Scientist: The target is the plasmid partitioning protein ParA from the Pseudomonas syringae group, and the binder is a nanobody.

Target sequence: MSLHLCRIVDGELWIKSQRVCMPYPVDTFLLSGGKVLIRLEPSAGKVFNRNIFAILMTGEVLWQIDESPHGTQADKPFISLCCDDNDQIVVGCWNGVTYAVDAENGEIRVIQFDK

Starting design: EVQLVESGGGVVQPGGSLRLSCAASGFTFSSHSMYWYRQAAGIERELIASITKVGRTNYVKSVKGRFTISRDNSENTMYLQMNSLRAEDTGLYYCATFMRARGSSSRIFHWGQGTLVTVSS

Here is the predicted structure of the unmutated complex.
């Protein structure tokens, strides 16, 4: 079976034949270092800022991302999740800050301020 | 059926310590990762510490260095040692495991009832 064993069906993550139930719909996933990283889309009116998880291929949760320390609004979930050209995990926040994510523990560090 | 029962919560002054326990039954404890979640008022519960079946740990940055998760597989019990407590640590603390529901292909969280920790001066 190829590394395409992960899919999103109706906002639910599947790894092989196992559905991995999360508190909000899964919008995006990517594969990194044998892990499945996912970004959840919280419901309107719900504050859920730590909306990125790393899931092991077993389906177990490895970590939940640290919250962004920037911005004054209470509702500041991450709005993007991707890998850059150096296989660095990158997340963006609505405040224009881009962070690198440590794949082993979900800690974030600023790599760019954008407008 | 999976049962998780937290204990050890209470009222403590800033800078104080508490040790939480989670007694587990109804599944093979030693075969599953275990989690502590915290729910502050007005916020969805969030993962603060995890421990794998082989003892690898992970912490959210706000508790790293102050909290220590551990497990005793012979007692089917997980612990959270909380030191240097702060007002922002106030909340309901839940023990959890993330495993397949019986007779299902779905992996879901299984929760305890929670134990309340209040840090006040």
């Amino acid at each position: 079976m190829s590394l395409h064993l992960c899919r999103i069906v109706d906002g639910e993550l599947w790894i092989k034949s196992q559905r991995v139930c999360m508190p909000y719909p899964v919008d995006t996933f990517l594969l990194s270092g044998g892990k499945v990283l996912i970004r959840l889309e919280p419901s309107a009116g719900k504050v859920f800022n730590r909306n990125i998880f790393a899931i092991l291929m077993t389906g177990e949760v490895l970590w939940q991302i640290d919250e962004s320390p920037h911005g004054t609004q209470a509702d500041k979930p991450f709005i993007s999740l991707c890998c850059d050209d150096n296989d660095q995990i990158v997340v963006g926040c609505w405040n224009g800050v881009t962070y690198a994510v440590d794949a082993e523990n979900g800690e974030i560090r600023v790599i760019q301020f954008d407008k | 059926e999976v049962q998780l029962v937290e204990s050890g919560g209470g009222v403590v002054q800033p800078g104080g310590s508490l040790r939480l326990s989670c007694a587990a039954s109804g599944f093979t404890f030693s075969s599953h990762s275990m989690y502590w979640y915290r729910q502050a008022a007005g916020i969805e519960r969030e993962l603060i510490a995890s421990i794998t079946k082989v003892g690898r740990t992970n912490y959210v940055k706000s508790v790293k260095g102050r909290f220590t998760i551990s497990r005793d597989n012979s007692e089917n019990t997980m612990y959270l040692q909380m030191n240097s407590l702060r007002a922002e640590d106030t909340g309901l603390y839940y023990c959890a495991t993330f495993m397949r529901a019986r007779g299902s292909s779905s992996r879901i969280f299984h929760w305890g009832q929670g134990t309340l920790v209040t840090v006040s001066s």

How does the starting design sit on ParA?

Colleague: The structures and the effects on binding all come from computation, and none is measured. With each chain numbered sequentially, not by an antibody scheme, CDR3 pairs its backbone with target Arg19 and Cys21, while its Phe98 rests against target Val20, Gly59 and Val61. CDR1 meets target Glu60 and Val61, and CDR2 reaches target Glu104 and Asn105. The framework joins in too, with salt bridges from its Glu46 to target Arg50 and from its Lys64 to target Glu107.

Scientist: Taking that as the working design, does S33N in CDR1 leave predicted binding unchanged?

Colleague: No, predicted binding goes down, so serine stays. Binder Ser33 hydrogen-bonds to target Glu60 through both backbone and side chain. Asparagine is also polar but may be too bulky for that arrangement. The variant cannot be placed reliably, so its contacts are unknown.

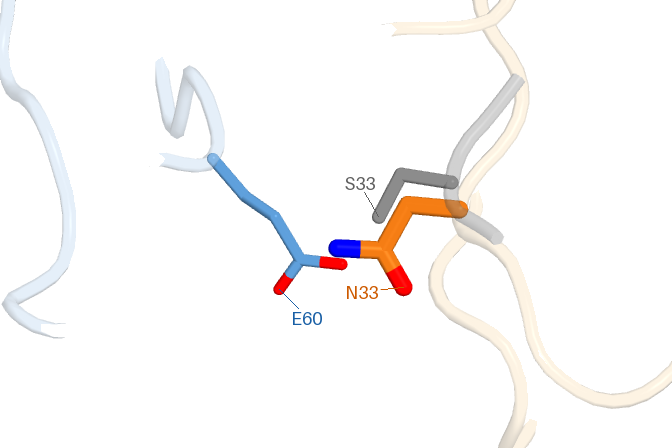
S33N beside target Glu60, with the old side chain gray, the new one orange and the target blue. Throughout, dashed lines are the polar contacts of just the one model drawn; only those that persist from model to model count as bonds in the text.

Scientist: Is the A101S design, edited in CDR3, expected to bind more strongly or more weakly than the working design?

Colleague: More strongly, by prediction, and A101S is carried forward. Neither alanine nor serine keeps a steady contact with ParA. Elsewhere, binder Arg100 settles against target Gln18, while binder Asn58 loses a hydrogen bond to the backbone of target Glu104. The benefit may come indirectly, from how the loop sits.

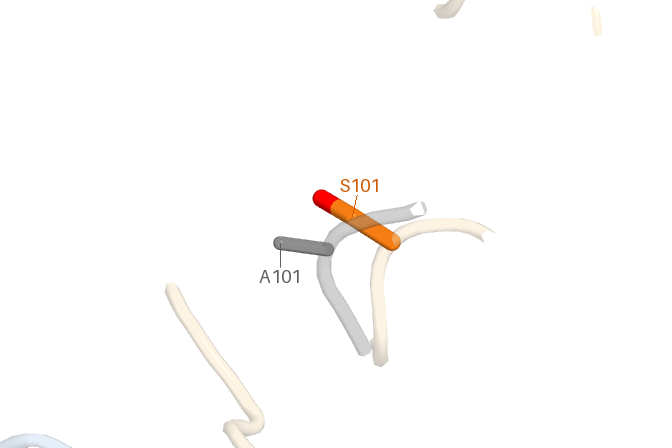
A101S, with no target residue near enough to draw.

Scientist: Pick the word for predicted binding with I108T in CDR3: stronger or weaker?

Colleague: Weaker in the prediction, so isoleucine stays. Binder Ile108 lies against target Cys21, which the smaller, more polar threonine only grazes. Target Glu60 also loses its backbone hydrogen bond from binder Ser33 and its packing with binder Phe98. This spot seems to suit a larger nonpolar side chain.

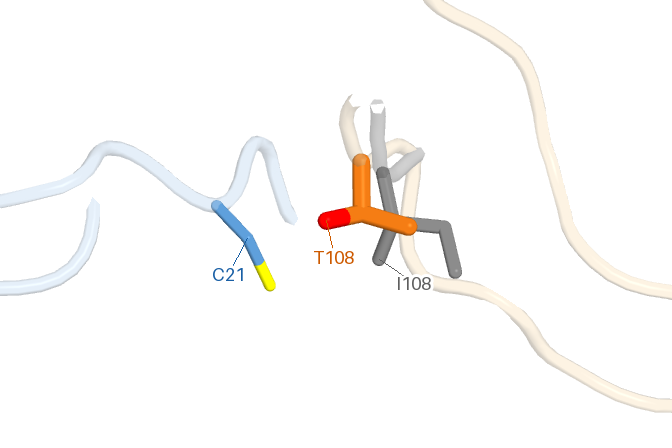
I108T beside target Cys21.

Scientist: Does H32Y in CDR1 leave modelled binding where it is?

Colleague: No, modelled binding falls, and the edit is dropped. Histidine and tyrosine alike only brush target Glu60, so the contacts do not explain the loss.

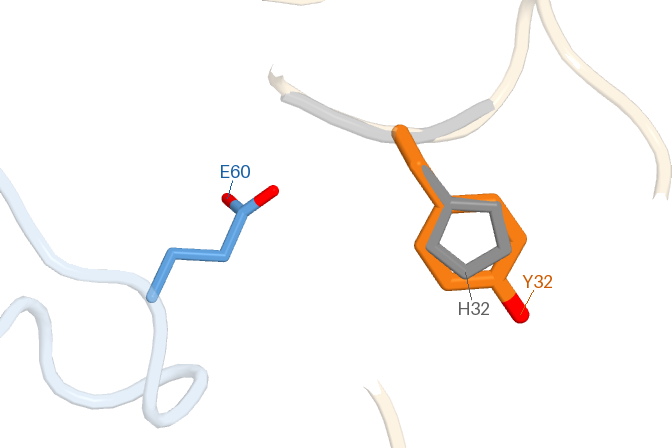
H32Y near target Glu60.

Scientist: Does S106L in CDR3 make a stronger or weaker predicted binder?

Colleague: A much weaker one is predicted, so serine remains. Binder Ser106 hydrogen-bonds to target Arg19, whereas the leucine design has no dependable placement. Leucine's side chain cannot accept a hydrogen bond, which probably makes it a poor neighbour for that charged group.

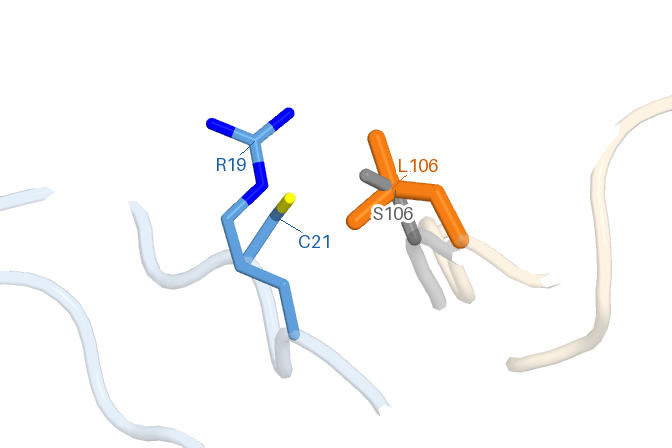
S106L laid onto the earlier design's pose, with target Arg19 and Cys21.

Scientist: Which word fits computed binding for F98L in CDR3, stronger or weaker?

Colleague: Weaker, by a large computed margin, and phenylalanine is kept. In the working design, binder Phe98 covers target Val20, Gly59, Glu60 and Val61. With leucine, the arrangement of the complex becomes uncertain. Being hydrophobic is apparently not enough here, and the patch may need the broad face of a ring.

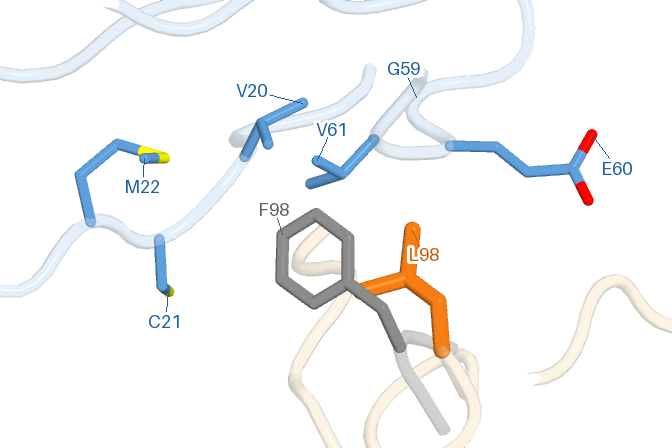
F98L among target Val20, Cys21, Met22, Gly59, Glu60 and Val61.

Scientist: Does Y35L in CDR1 leave predicted binding unchanged?

Colleague: Yes, it is predicted to be about the same, and the working design keeps tyrosine. Binder Tyr35 presses on target Val61 and hydrogen-bonds to its backbone, while leucine hardly reaches it. Binder Phe98 also loses touch with target Glu60. New contacts may compensate: binder Phe109 meets target Val61, binder Ser33 packs against target Glu60, and binder Arg107 bonds to the backbone of target Gly59.

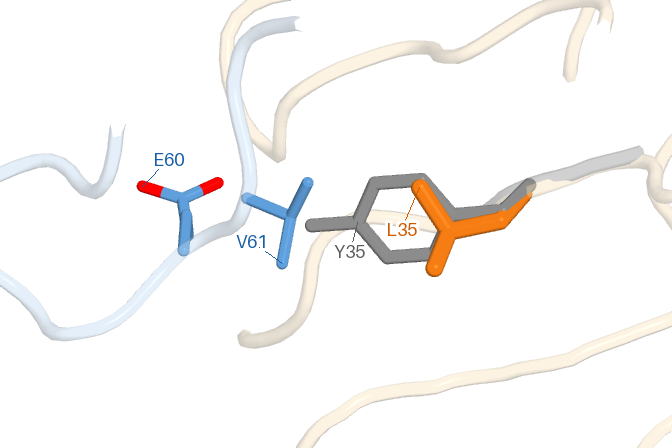
Y35L beside target Glu60 and Val61.

Scientist: Is Y35D, at the same position, a stronger or weaker binder in the model?

Colleague: Far weaker in the model, so it is set aside. No trustworthy pose emerges to compare with tyrosine's hold on target Val61. Since leucine is tolerated, losing tyrosine's hydrogen bond is unlikely to be the whole cause. More plausibly, a negative charge fits badly beside the target's nonpolar Val61 and acidic Glu60.

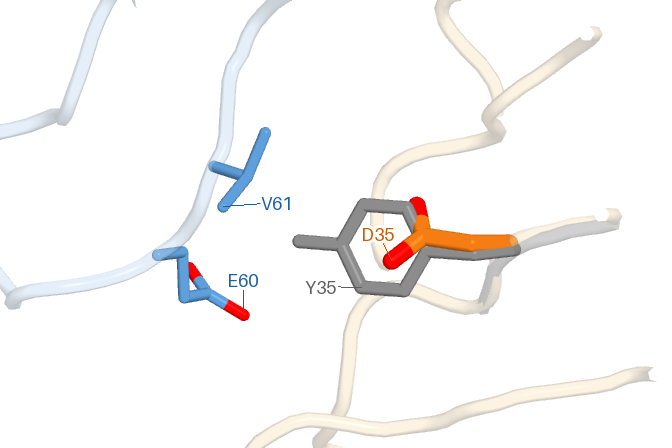
Y35D overlaid on the earlier design's pose, with target Glu60 and Val61.

Scientist: Choose a word for expected binding with F109W in CDR3: stronger or weaker?

Colleague: Stronger is the prediction, and F109W joins A101S in the working design. Binder Phe109 only skims target Val61, but tryptophan packs against it, and the reach of the larger ring likely explains the gain. Binder Phe98 also picks up target Cys21 while leaving target Glu60, and binder Leu47 comes away from target Trp63.

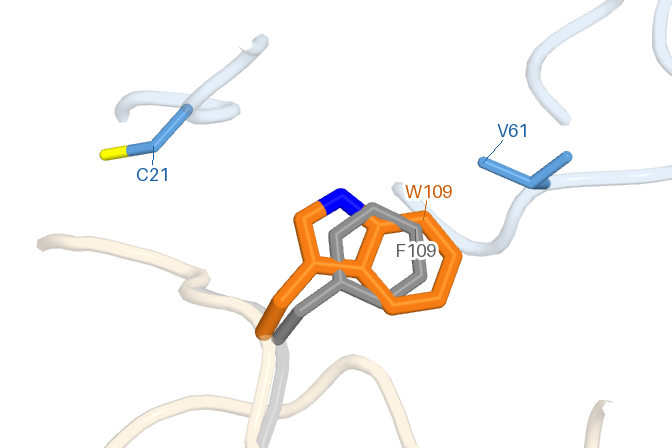
F109W with target Cys21 and Val61.

Scientist: Is computed binding unchanged by K53S in CDR2?

Colleague: No, computed binding goes up, so K53S is carried forward too. Neither lysine nor serine makes lasting contact with ParA. Binder Asn58 gains packing against target Trp63, while binder Glu44 stops packing against target Tyr24 and binder Leu47 loses its backbone hydrogen bond to target Gln64. Those mixed shifts give no clear explanation.

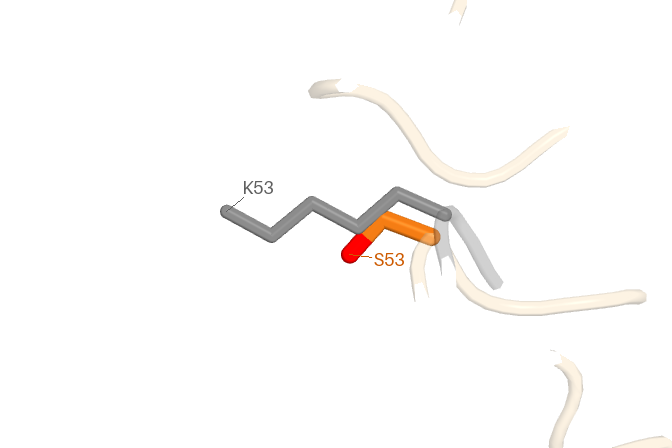
K53S, with no target residue close enough to show.

Scientist: Is the N58E design, also edited in CDR2, predicted to be stronger or weaker than the working design?

Colleague: It is predicted to be much weaker, and asparagine stays. Binder Asn58 now nestles against target Trp63 and Asn105 and hydrogen-bonds to the latter's backbone. The glutamate design cannot be positioned with confidence. Its extra length, and a negative charge near target Glu104, could both be at fault.

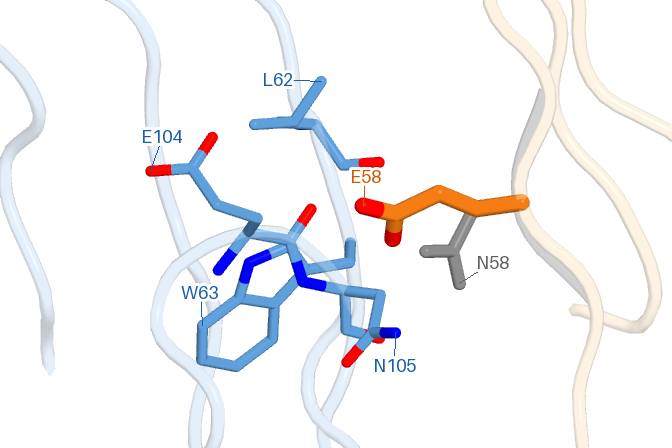
N58E laid onto the earlier design's pose, with target Leu62, Trp63, Glu104 and Asn105.

Scientist: And the word for modelled binding with N58M, stronger or weaker?

Colleague: Far weaker as modelled, so it is not kept. Methionine still lies against target Trp63 and Asn105, but the hydrogen bond is gone. Binder Arg56 also loses its packing with target Leu62 and its bond to the backbone of target Glu104, though binder Glu44 regains packing with target Tyr24. Filling the space seems no substitute for asparagine's amide.

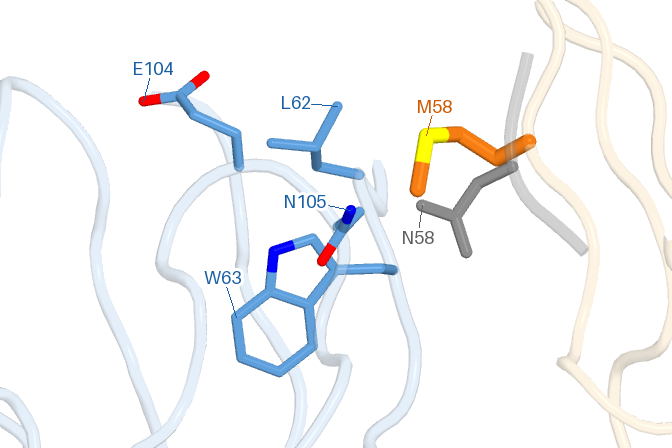
N58M among target Leu62, Trp63, Glu104 and Asn105.

Scientist: Does S33K in CDR1 leave expected binding as it is?

Colleague: No, expected binding drops sharply, and serine is retained. Lysine might look like a partner for target Glu60, but it gives up serine's bonds there and bonds to the backbone of target Val61 instead. Binder Arg56 loses its hold on target Leu62 and Glu104, salt bridge included, although the framework gains packing with target Tyr24, Phe48 and Trp63. Together with S33N, this suggests the position needs a small side chain.

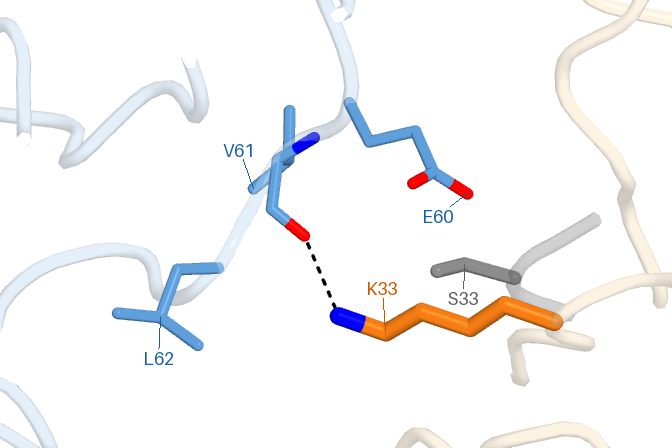
S33K beside target Glu60, Val61 and Leu62.

Scientist: Does S106E in CDR3 give a stronger or weaker predicted binder?

Colleague: Neither, it is predicted to be about on par, and the working design keeps serine. Glutamate replaces the hydrogen bond to target Arg19 with a salt bridge and rests against target Arg19 and Cys21. Set beside S106L, this suggests that a polar partner for the arginine matters, while adding charge brings no net benefit.

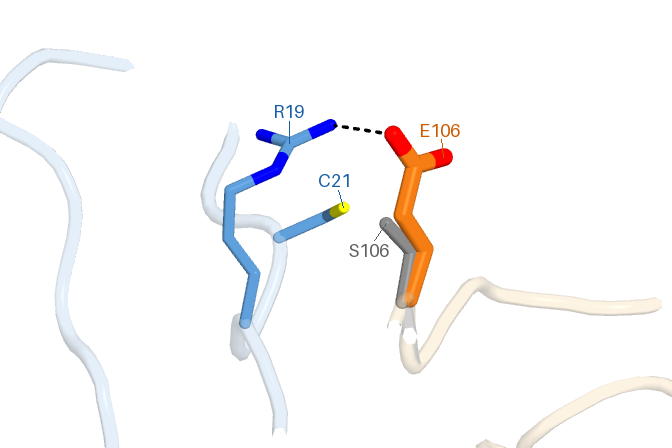
S106E with target Arg19 and Cys21.

Scientist: Pick the word for computed binding with R107I in CDR3: stronger or weaker?

Colleague: Much weaker, as computed, so arginine remains. Binder Arg107 lies along target Gln18, Gly59 and Glu60, hydrogen-bonding to that glutamine and to the backbone of target Thr58. Isoleucine preserves the backbone pairing with target Arg19 and Cys21 and touches target Gln18 and Val20, but makes no side-chain hydrogen bonds, which probably costs it. Binder Asn58 and Arg100 also lose packing with target Trp63 and Gln18 respectively, while binder Leu47 recovers its bond to target Gln64.

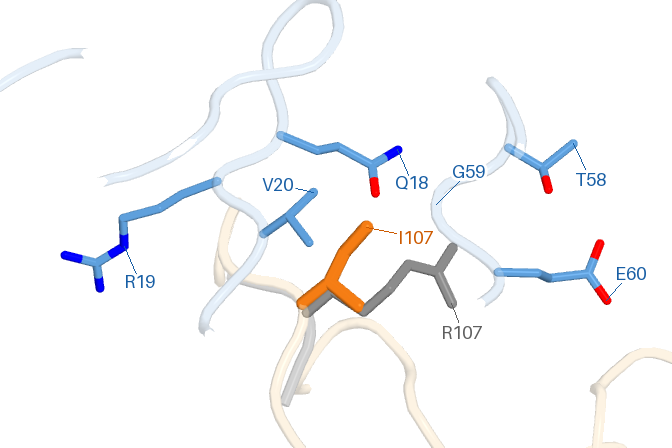
R107I among target Gln18, Arg19, Val20, Thr58, Gly59 and Glu60.

Scientist: Does R107Q leave predicted binding unchanged?

Colleague: No, predicted binding falls steeply, and the edit is discarded. The pose is too uncertain to say which of arginine's contacts survive. Glutamine can form hydrogen bonds but is shorter and neutral, so spanning target Gln18 and Thr58 may take arginine's length and charged tip.

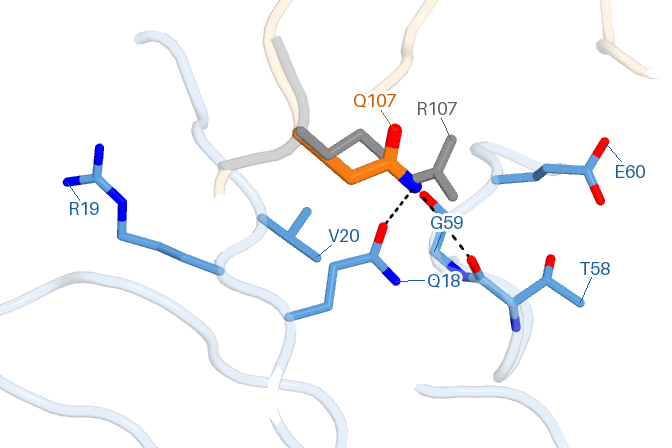
R107Q with target Gln18, Arg19, Val20, Thr58, Gly59 and Glu60.

Scientist: Is the design with N58G in CDR2 a stronger or weaker binder in the model?

Colleague: Far weaker in the model, so asparagine is kept. Glycine loses the contacts with target Trp63 and Asn105, and binder Arg56 loses its packing with target Leu62 and its bond to the backbone of target Glu104. The framework does gain contacts with target Phe48 and Gln64. With glutamate and methionine also faring badly, the site appears to suit asparagine's particular size and polarity.

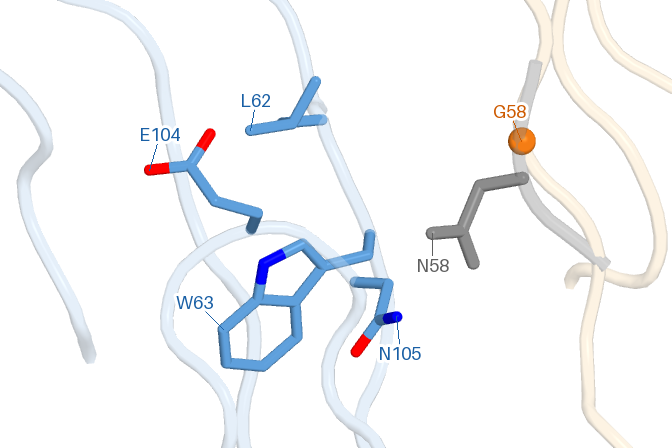
N58G near target Leu62, Trp63, Glu104 and Asn105.

Scientist: Which describes expected binding with H32R in CDR1, stronger or weaker?

Colleague: Weaker is expected, and histidine stays. Like histidine, arginine scarcely meets target Glu60, so the opposite charges yield no salt bridge. Binder Asn58 slips off target Trp63 and binder Phe98 off target Cys21, which may point to an indirect cost.

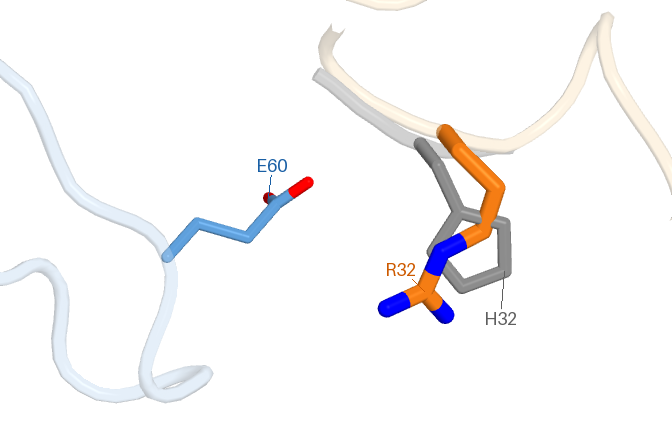
H32R near target Glu60.

Scientist: Does R100S in CDR3 leave modelled binding unchanged?

Colleague: No, modelled binding goes down, so arginine is retained. Binder Arg100 leans on target Gln18, whereas serine makes only glancing contact, presumably because it is too short.

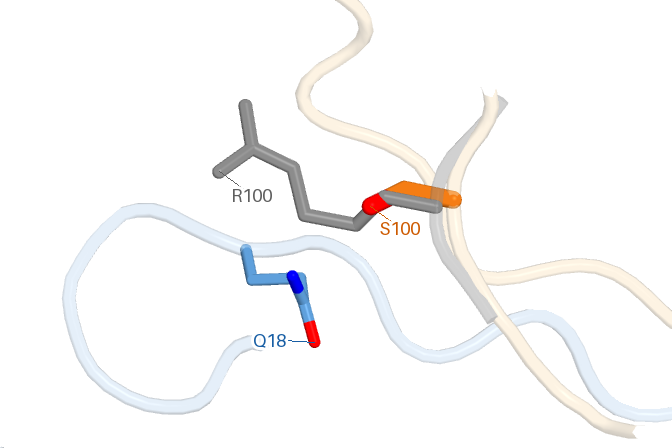
R100S beside target Gln18.

Scientist: Which design comes out best overall?

Colleague: The one carrying K53S/A101S/F109W. It is predicted to bind far better than the starting design, and its interface is modelled with confidence.

Final design: EVQLVESGGGVVQPGGSLRLSCAASGFTFSSHSMYWYRQAAGIERELIASITSVGRTNYVKSVKGRFTISRDNSENTMYLQMNSLRAEDTGLYYCATFMRSRGSSSRIWHWGQGTLVTVSS

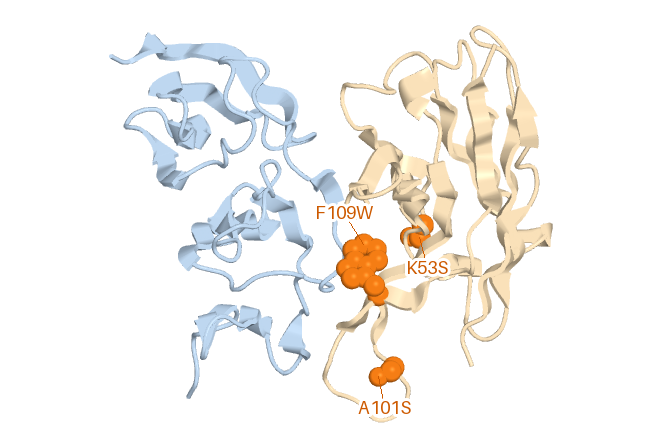
The whole final complex, with the target pale blue, the binder pale orange and the side chains changed by K53S/A101S/F109W as orange spheres.

Scientist: What does this target want from a binder?

Colleague: The predictions favor a CDR3 that pairs its backbone with target Arg19 and Cys21 and covers target Val20, Cys21 and Val61 with large nonpolar side chains, namely binder Phe98, Ile108 and Trp109. Around that patch they favor closely fitted polar residues: binder Arg107 reaching target Gln18 and Thr58, binder Arg100 on target Gln18, a small binder Ser33 at target Glu60, and binder Asn58 against target Trp63 and Asn105.

There is some freedom at binder position 106, where serine or glutamate can partner target Arg19, and at binder position 35, which accepts tyrosine or leucine. Serine is preferred to the starting residues at binder positions 53 and 101, despite making no steady contact.

In the binder, the predictions argue against acidic residues at 35 or 58, leucine at 106, larger side chains at 32 or 33, and smaller ones at 98, 100, 107 or 108. They also disfavor trading the side-chain hydrogen bonds of binder Asn58 or Arg107 for packing alone.